# Pairing a minibinder with a Thiotrichales PH domain-containing protein

A phenylalanine near the start of the chain stands out at this site, its ring surrounded by binder side chains. It belongs to the target, a PH domain-containing protein from Thiotrichales.

Target sequence: MTFKFMSEVFYFHFNVHGQRFEVQMERESLLENWFLTVKNTDSKETLASFMGQKTLVPDRQTAETILRQYVKE

Starting minibinder, 92 residues: MSKEFRKVIAGEIEDIGGYVSLTARYDSEERILTFDFTLEDPKGEEIDYEVREETTEEVTREELEKIAEKEFEKFKERMLKEYKEKELKKLQ

Here is the predicted structure of the unmutated complex.
């Protein structure tokens, strides 16, 4: 039995000033850059969508750093 | 007609008190295996993670259950390792 990678997606959730946000990091190959989406999940507004470097670590600290580019404290 | 097998596993991460769940699903027509993880860390912060893979052979229900159990334990171990590494860095 072998498996062929198709995709992976990480979703990170944050509360800032009483609003809920989500940072999504998605890729369809381990060799490609991340596709990132920043959303306000309460308003359903997409704040940003862009490509990030494939070397980005999909962890909460990275996601929070990205979020802070669009959402101030 | 397509058949979908699934397995749900959940448990606490004993060492740190977080929570992990996995829903493993297999679509036999498309031969797509989907893992959906939810992690809640000790502070209540939630991470969702999905990975999709195509299989070269048809997966049985029994095989799905074994795969899911193995992937769940691997994910728990990875999360625990990452948590411990972050705590160690705070001491530097």
């Amino acid at each position: 039995m072998t498996f062929k990678f198709m995709s992976e997606v990480f979703y990170f959730h944050f509360n800032v000033h009483g609003q809920r946000f989500e940072v999504q990091m998605e890729r369809e190959s381990l060799l490609e850059n991340w596709f990132l989406t920043v959303k306000n999940t309460d308003s359903k507004e997409t704040l940003a969508s862009f490509m990030g470097q494939k070397t980005l670590v999909p962890d909460r600290q990275t996601a929070e750093t990205i979020l802070r580019q669009y959402v101030k404290e | 007609m397509s058949k979908e097998f699934r397995k749900v596993i959940a448990g606490e991460i004993e060492d740190i008190g977080g929570y992990v769940s996995l829903t493993a699903r297999y679509d036999s027509e498309e031969r797509i295996l989907t893992f959906d993880f939810t992690l809640e860390d000790p502070k209540g912060e939630e991470i969702d993670y999905e990975v999709r893979e195509e299989t070269t052979e048809e997966v049985t229900r029994e095989e799905l259950e074994k795969i899911a159990e193995k992937e769940f334990e691997k994910f728990k171990e990875r999360m625990l390792k990452e948590y411990k590494e972050k705590e160690l860095k705070k001491l530097q």

The binder's fourth strand runs antiparallel to the target's N-terminal stretch, joined to it by backbone hydrogen bonds. That phenylalanine, target F3, meets binder L33, E53, T55 and I67. All structures here are predicted by computer, and every outcome is calculated from their interfaces rather than measured.

Each design modifies the best design so far and is compared with it.

## Design 1: D48G, Y49R, E50K

Problem: What follows from D to G at position 48, Y to R at position 49 and E to K at position 50, all in the fourth strand?

Solution: Computed binding goes down sharply, and the start is kept. D48 and E50 pair with the backbone of target Y11 and V9, while Y49 contacts target E8 and F10. The variant cannot be placed reliably. Glycine may loosen the strand and the lost ring may matter, but neither is tested alone.

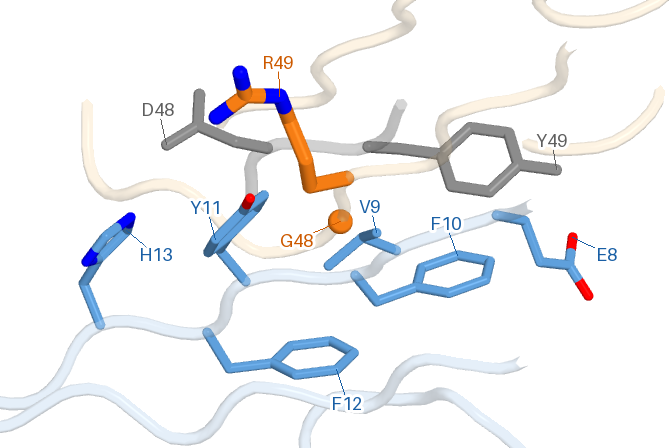
D48G and Y49R overlaid on the earlier pose beside target E8 to H13, with old side chains gray, new ones orange and target residues blue. Here and below, any dashes link polar atoms that lie close in one sampled model; some don't hold up in repeat predictions, and the text doesn't count them.

## Design 2: E53Y

Problem: How does the same strand respond to E to Y at position 53?

Solution: The design ranks higher and becomes the best design so far. Glutamate touches only target F3, whereas tyrosine lies against F3, K4 and F5. A broad ring probably suits these phenylalanines better than a charged carboxylate.

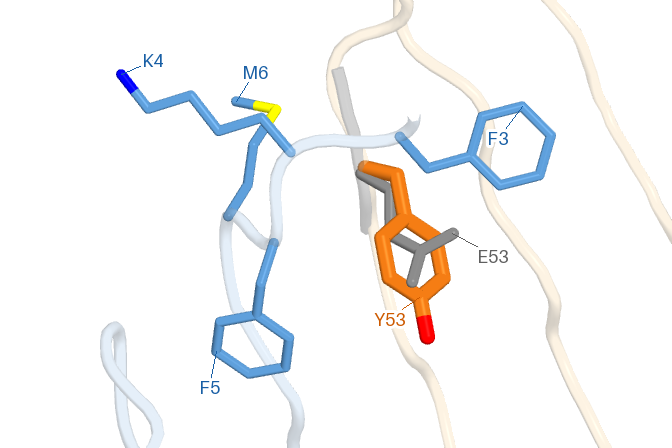
E53Y with target F3, K4, F5 and M6.

## Design 3: E50S, I67E

Problem: What about E to S at position 50, with I to E at position 67 in the helix?

Solution: The predicted effect is neutral, so neither is adopted. Serine keeps the backbone bond to target V9, and E67 rests on target F3, which isoleucine now only grazes. Nearby, binder V59 trades target M1 for F3.

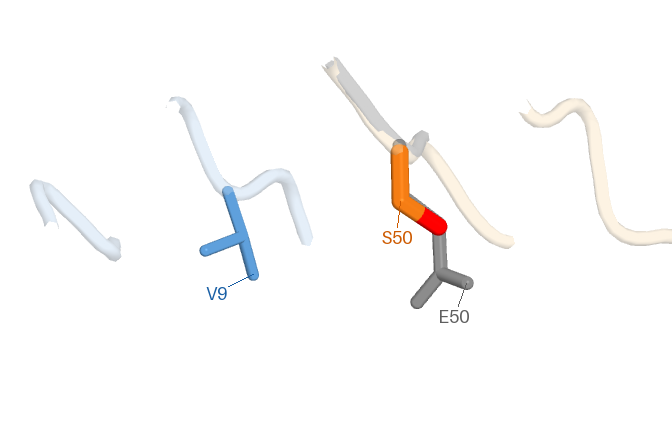
E50S beside target V9.

## Design 4: Y53R

Problem: Where does Y to R at position 53 lead?

Solution: The design ranks far lower, and tyrosine stays. Arginine reaches target F3 but loses K4 and F5. Like glutamate, it is flexible and charged, and seems a poor cover for this aromatic patch.

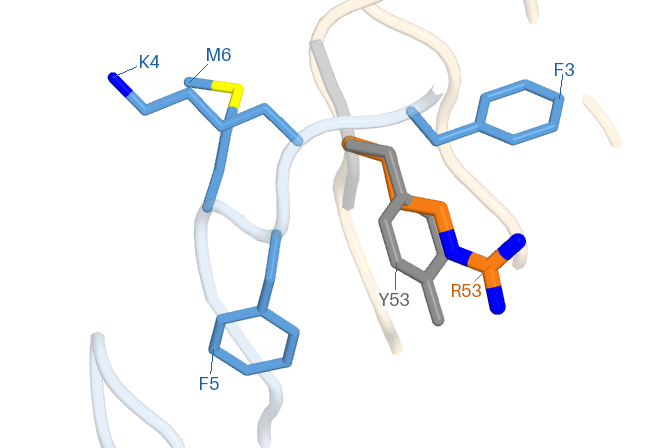
Y53R with target F3, K4, F5 and M6.

## Design 5: V51Y, T55Q

Problem: How do V to Y at position 51 and T to Q at position 55 fare in the pairing strand?

Solution: The predicted effect is strongly negative, and both are dropped. V51 sits against target F5 and E8, and T55 against target F3; the variant has no dependable binding mode. Both originals are compact, beta-branched strand formers, so crowding or a weakened strand could be responsible.

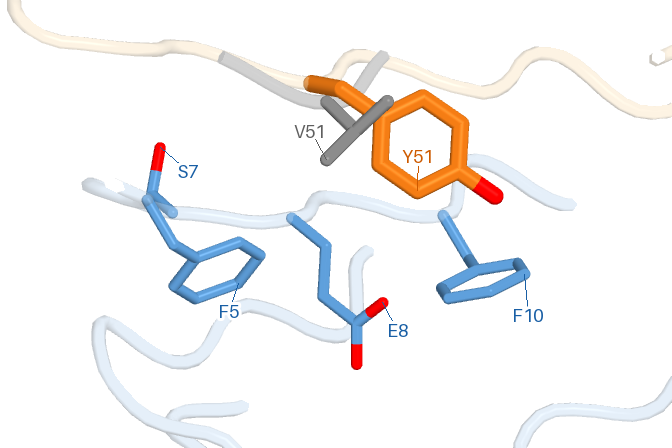
V51Y near target F5, S7, E8 and F10.

## Design 6: E50K

Problem: What does a charge reversal, E to K at position 50, do alone?

Solution: Computed binding holds steady, and glutamate remains. Either residue bonds to target V9 through its backbone. This suggests that design 1 suffers from its substitutions at 48 or 49.

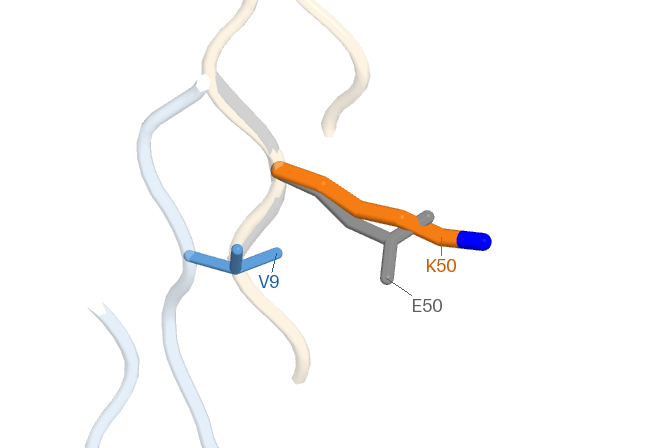
E50K beside target V9.

## Design 7: E50R, E54D

Problem: What comes of E to R at position 50 with E to D at position 54?

Solution: The rank is about the same, and neither carries forward. Both keep their backbone bonds, to target V9 and K4 respectively, and the shorter D54 still touches target M6. Binder T56 loses contacts with target T2 at no evident cost.

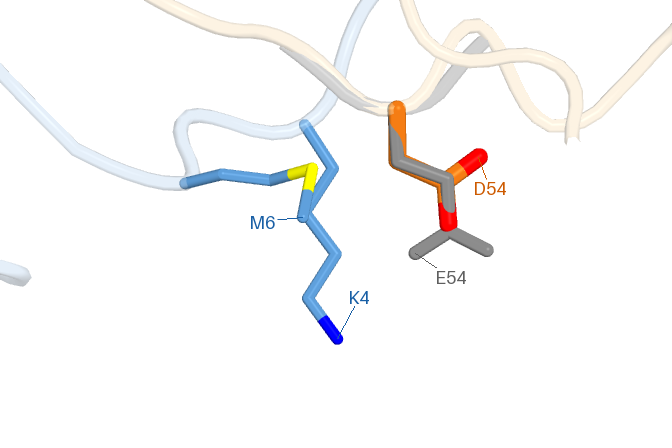
E54D with target K4 and M6.

## Design 8: Y53F, E63D

Problem: How does Y to F at position 53 play out alongside E to D at position 63 in the helix?

Solution: Computed binding is essentially unchanged, so design 2 stands. Phenylalanine covers target F3, K4 and F5 as tyrosine does, implying that the ring matters more than the hydroxyl. Either acid at 63 merely brushes target M1.

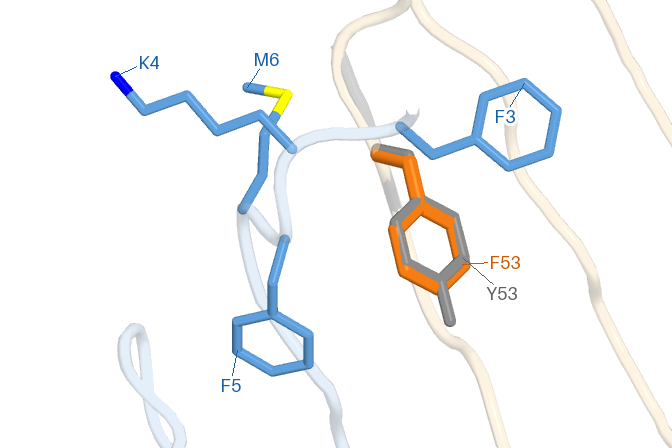
Y53F with target F3, K4, F5 and M6.

## Design 9: L39F, T56D

Problem: What results from L to F at position 39 in the third strand and T to D at position 56 in a loop?

Solution: Computed binding goes up, and both carry forward. D56 retains threonine's contacts with target T2 and adds a hydrogen bond to its side chain, a natural role for a carboxylate. Position 39 has no lasting target contact in either form.

Farther off, binder K89 bonds to target Q61, binder R78 meets target F10, and binder E46 pairs with the backbone of target H13. F39 might adjust the binder's own packing, but the credit cannot be divided.

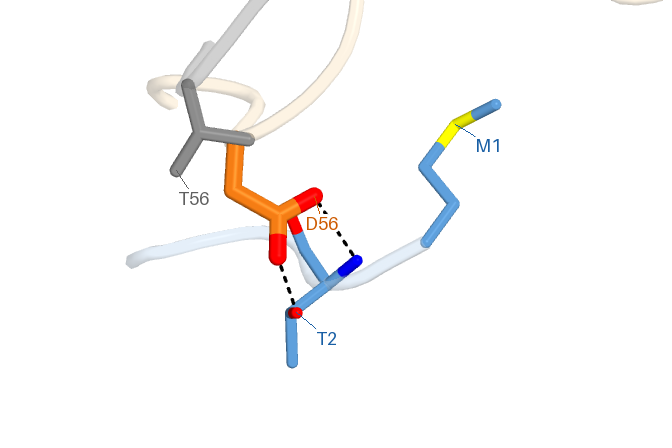
T56D with target M1 and T2.

## Design 10: E46K, D48I, K86Y

Problem: What happens with E to K at position 46 and D to I at position 48 in the pairing strand, plus K to Y at position 86 in the helix?

Solution: The predicted effect is positive, making this the best design so far. K86 puts a positive charge near target R60. Tyrosine removes that likely repulsion, lies against target R60, Q61 and E64, and hydrogen-bonds to E64.

I48 gives up a hydrogen bond to target H13 but keeps its backbone bond and packing with target Y11, offering that ring a nonpolar neighbour. K46 preserves its contacts with H13. The salt bridge to R60 passes from binder E45 to binder D41. Any of the substitutions could contribute.

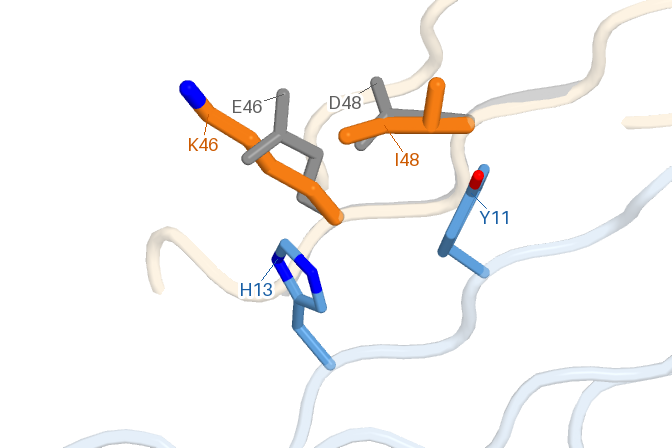
D48I and E46K with target Y11 and H13.

## Design 11: E45Y, E82Y, K89L

Problem: What is the effect of E to Y at position 45 in the pairing strand, with E to Y at position 82 and K to L at position 89 in the helix?

Solution: Computed binding goes down steeply, so design 10 stays. E45 touches target F14 and hydrogen-bonds with target N15 and R60; Y45 only leans on R60. Y82 settles against target D59, and L89 touches target Q61 without lysine's hydrogen bond.

Binder D41 and I47 also lose their packing on R60, and binder R78 its bond to target P58. The new rings may disturb this polar corner, though neither is isolated.

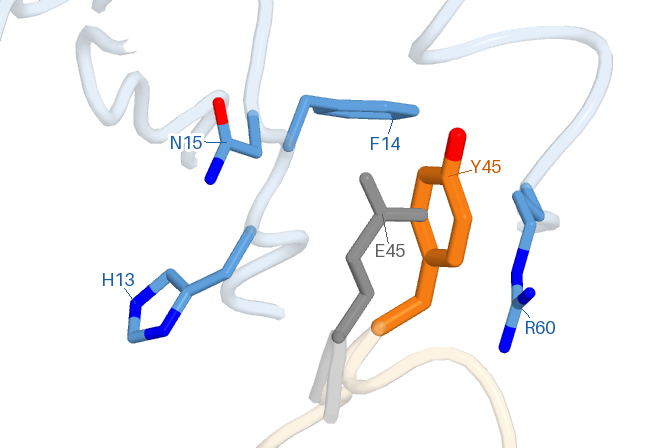
E45Y with target H13, F14, N15 and R60.

## Design 12: R52N

Problem: What does R to N at position 52 bring to the pairing strand?

Solution: The design ranks about level, and arginine is retained. Asparagine keeps the backbone bonds to target M6 and S7 and adds a hydrogen bond to S7. That bond may simply replace one with water.

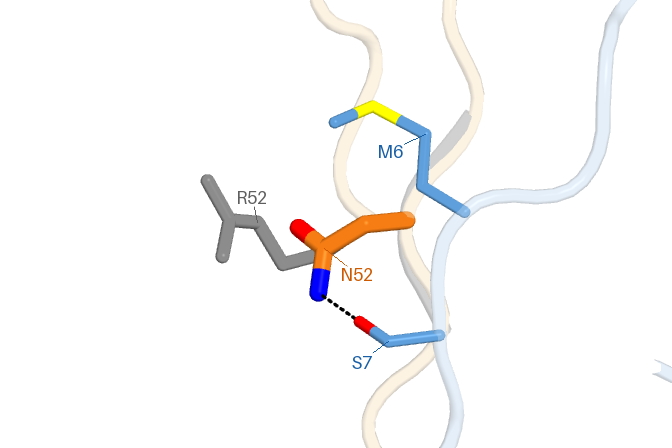
R52N with target M6 and S7.

## Design 13: I67L

Problem: How does the helix take I to L at position 67?

Solution: The predicted effect is negligible, and isoleucine stays. Leucine makes firmer contact with target F3, but so does glutamate in design 3, also without benefit. Perhaps the ring is already well covered.

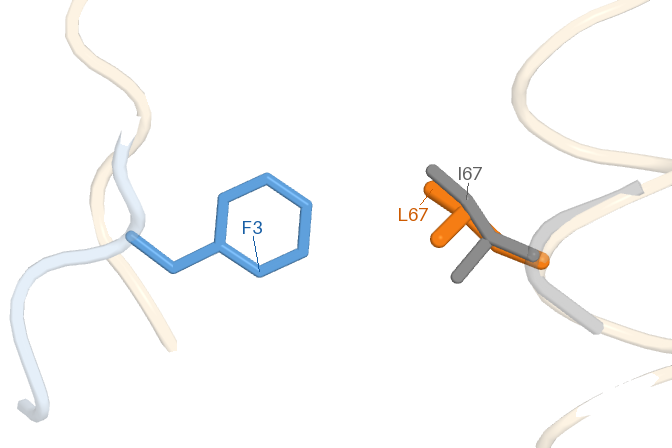
I67L beside target F3.

## Design 14: E58R

Problem: What follows from E to R at position 58, in a loop?

Solution: Computed binding barely moves, so the substitution is left out. Both residues only skim target M1, probably leaving their charge facing solvent.

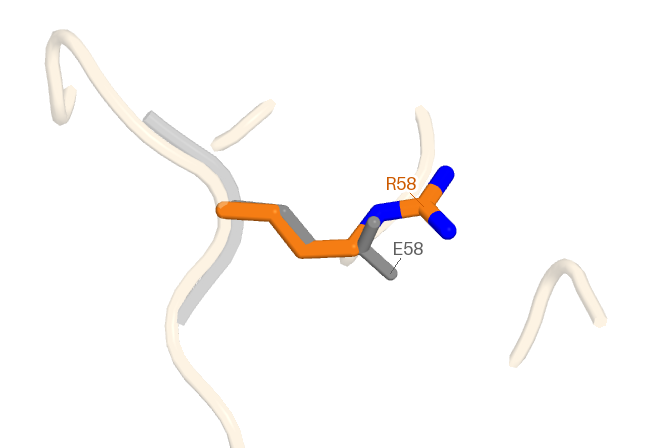
E58R, with no target residue near enough to draw.

## Design 15: E50W, E58L

Problem: How do E to W at position 50 and E to L at position 58 compare?

Solution: The rank hardly shifts, and neither is kept. Tryptophan makes just the usual backbone bond to target V9, and leucine stays at the fringe of target M1. Their nonpolar surfaces apparently find little to bury.

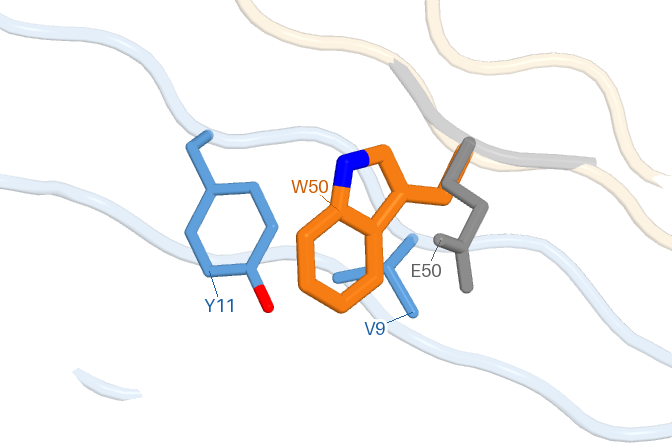
E50W near target V9 and Y11.

## Design 16: E45D, D56K

Problem: What comes of E to D at position 45 with D to K at position 56?

Solution: The predicted effect is neutral, and design 10 stands. The shorter D45 only grazes target F14, N15 and R60, while K56 keeps just its backbone bond to target T2. The lost contacts do not explain the outcome, and they caution against crediting D56 for design 9.

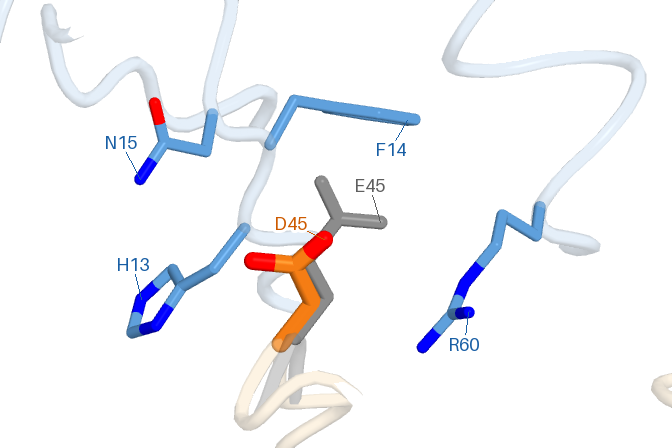
E45D near target H13, F14, N15 and R60.

## Design 17: I32V, E45D, K89I

Problem: What about I to V at position 32 in the third strand, E to D at position 45 and K to I at position 89?

Solution: Computed binding stays level, and none is adopted. V32 still meets target M6, D45 again makes only glancing contact, and I89 touches target Q61 without a hydrogen bond. Those bonds seem dispensable, which points toward the added tyrosines in design 11.

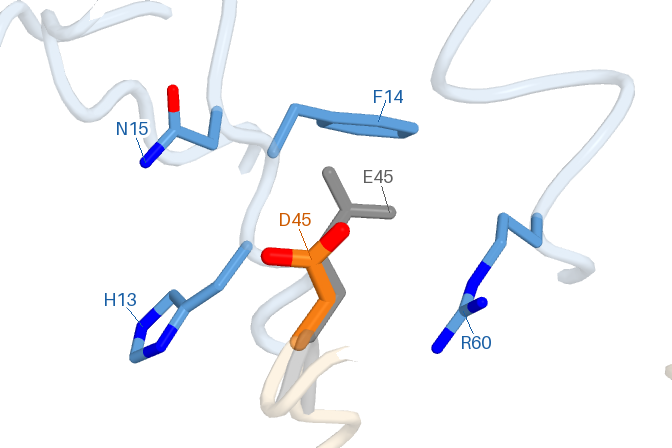
E45D near target H13, F14, N15 and R60.

## Design 18: E50L, R52N

Problem: How does E to L at position 50 combine with R to N at position 52?

Solution: The design ranks much as before and is set aside. Leucine adds packing on target V9, and asparagine again bonds to target S7. The backbone pairing persists and probably matters more than either side chain.

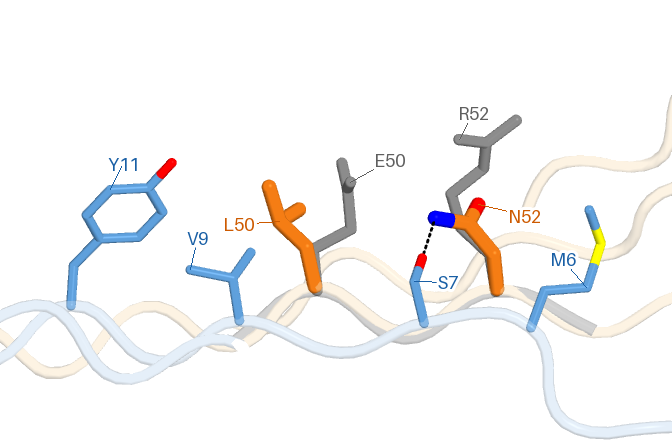
R52N and E50L with target M6, S7, V9 and Y11.

## Design 19: E58K

Problem: What does E to K at position 58 do?

Solution: Computed binding is about the same, and glutamate stays. Lysine, like arginine and leucine, scarcely reaches target M1.

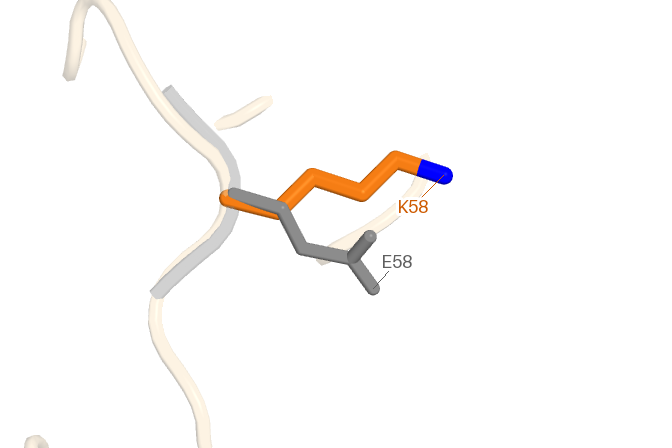
E58K, with no target residue near enough to draw.

## What this target wants from a binder

Design 10 is the best overall, carrying L39F, E46K, D48I, E53Y, T56D and K86Y. It ranks far higher than the start and has a confidently predicted interface.

Final sequence: MSKEFRKVIAGEIEDIGGYVSLTARYDSEERILTFDFTFEDPKGEKIIYEVRYETDEEVTREELEKIAEKEFEKFKERMLKEYKEYELKKLQ

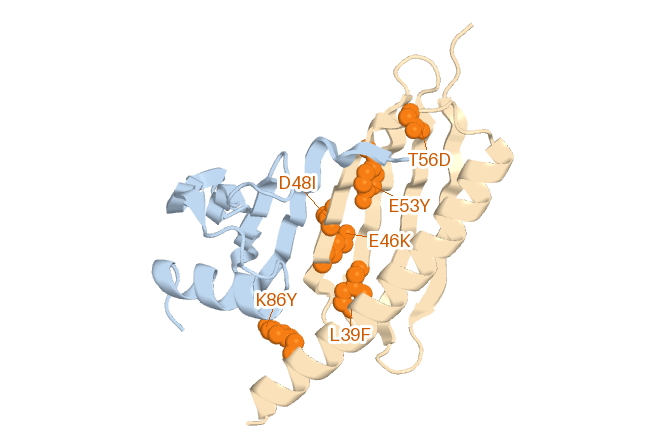
The whole final complex, target pale blue and binder pale orange, with side chains that differ from the start as orange spheres.

The predictions favor an unbroken strand pairing, with binder positions 46, 48, 50, 52, 54 and 56 bonded to the target backbone from H13 to T2. The clearest side-chain preference is an aromatic ring at binder position 53, covering target F3, K4 and F5. They also favor keeping binder Y49 against target E8 and F10, and compact V51 and T55 against target F5 and F3, though that evidence comes from combined substitutions.

At the target's helix, the favored arrangement has binder Y86 across R60, Q61 and E64, with acidic binder D41 meeting R60. Y86 arrives together with K46 and I48, as F39 does with D56, so their individual worth is uncertain.

Binder positions 50 and 58 accept varied chemistry, and 52 and 67 tolerate the alternatives tried. The predictions argue against glutamate or arginine at 53 and, less certainly, against glycine at 48 with arginine at 49, larger residues at 51 and 55, and tyrosines at 45 and 82.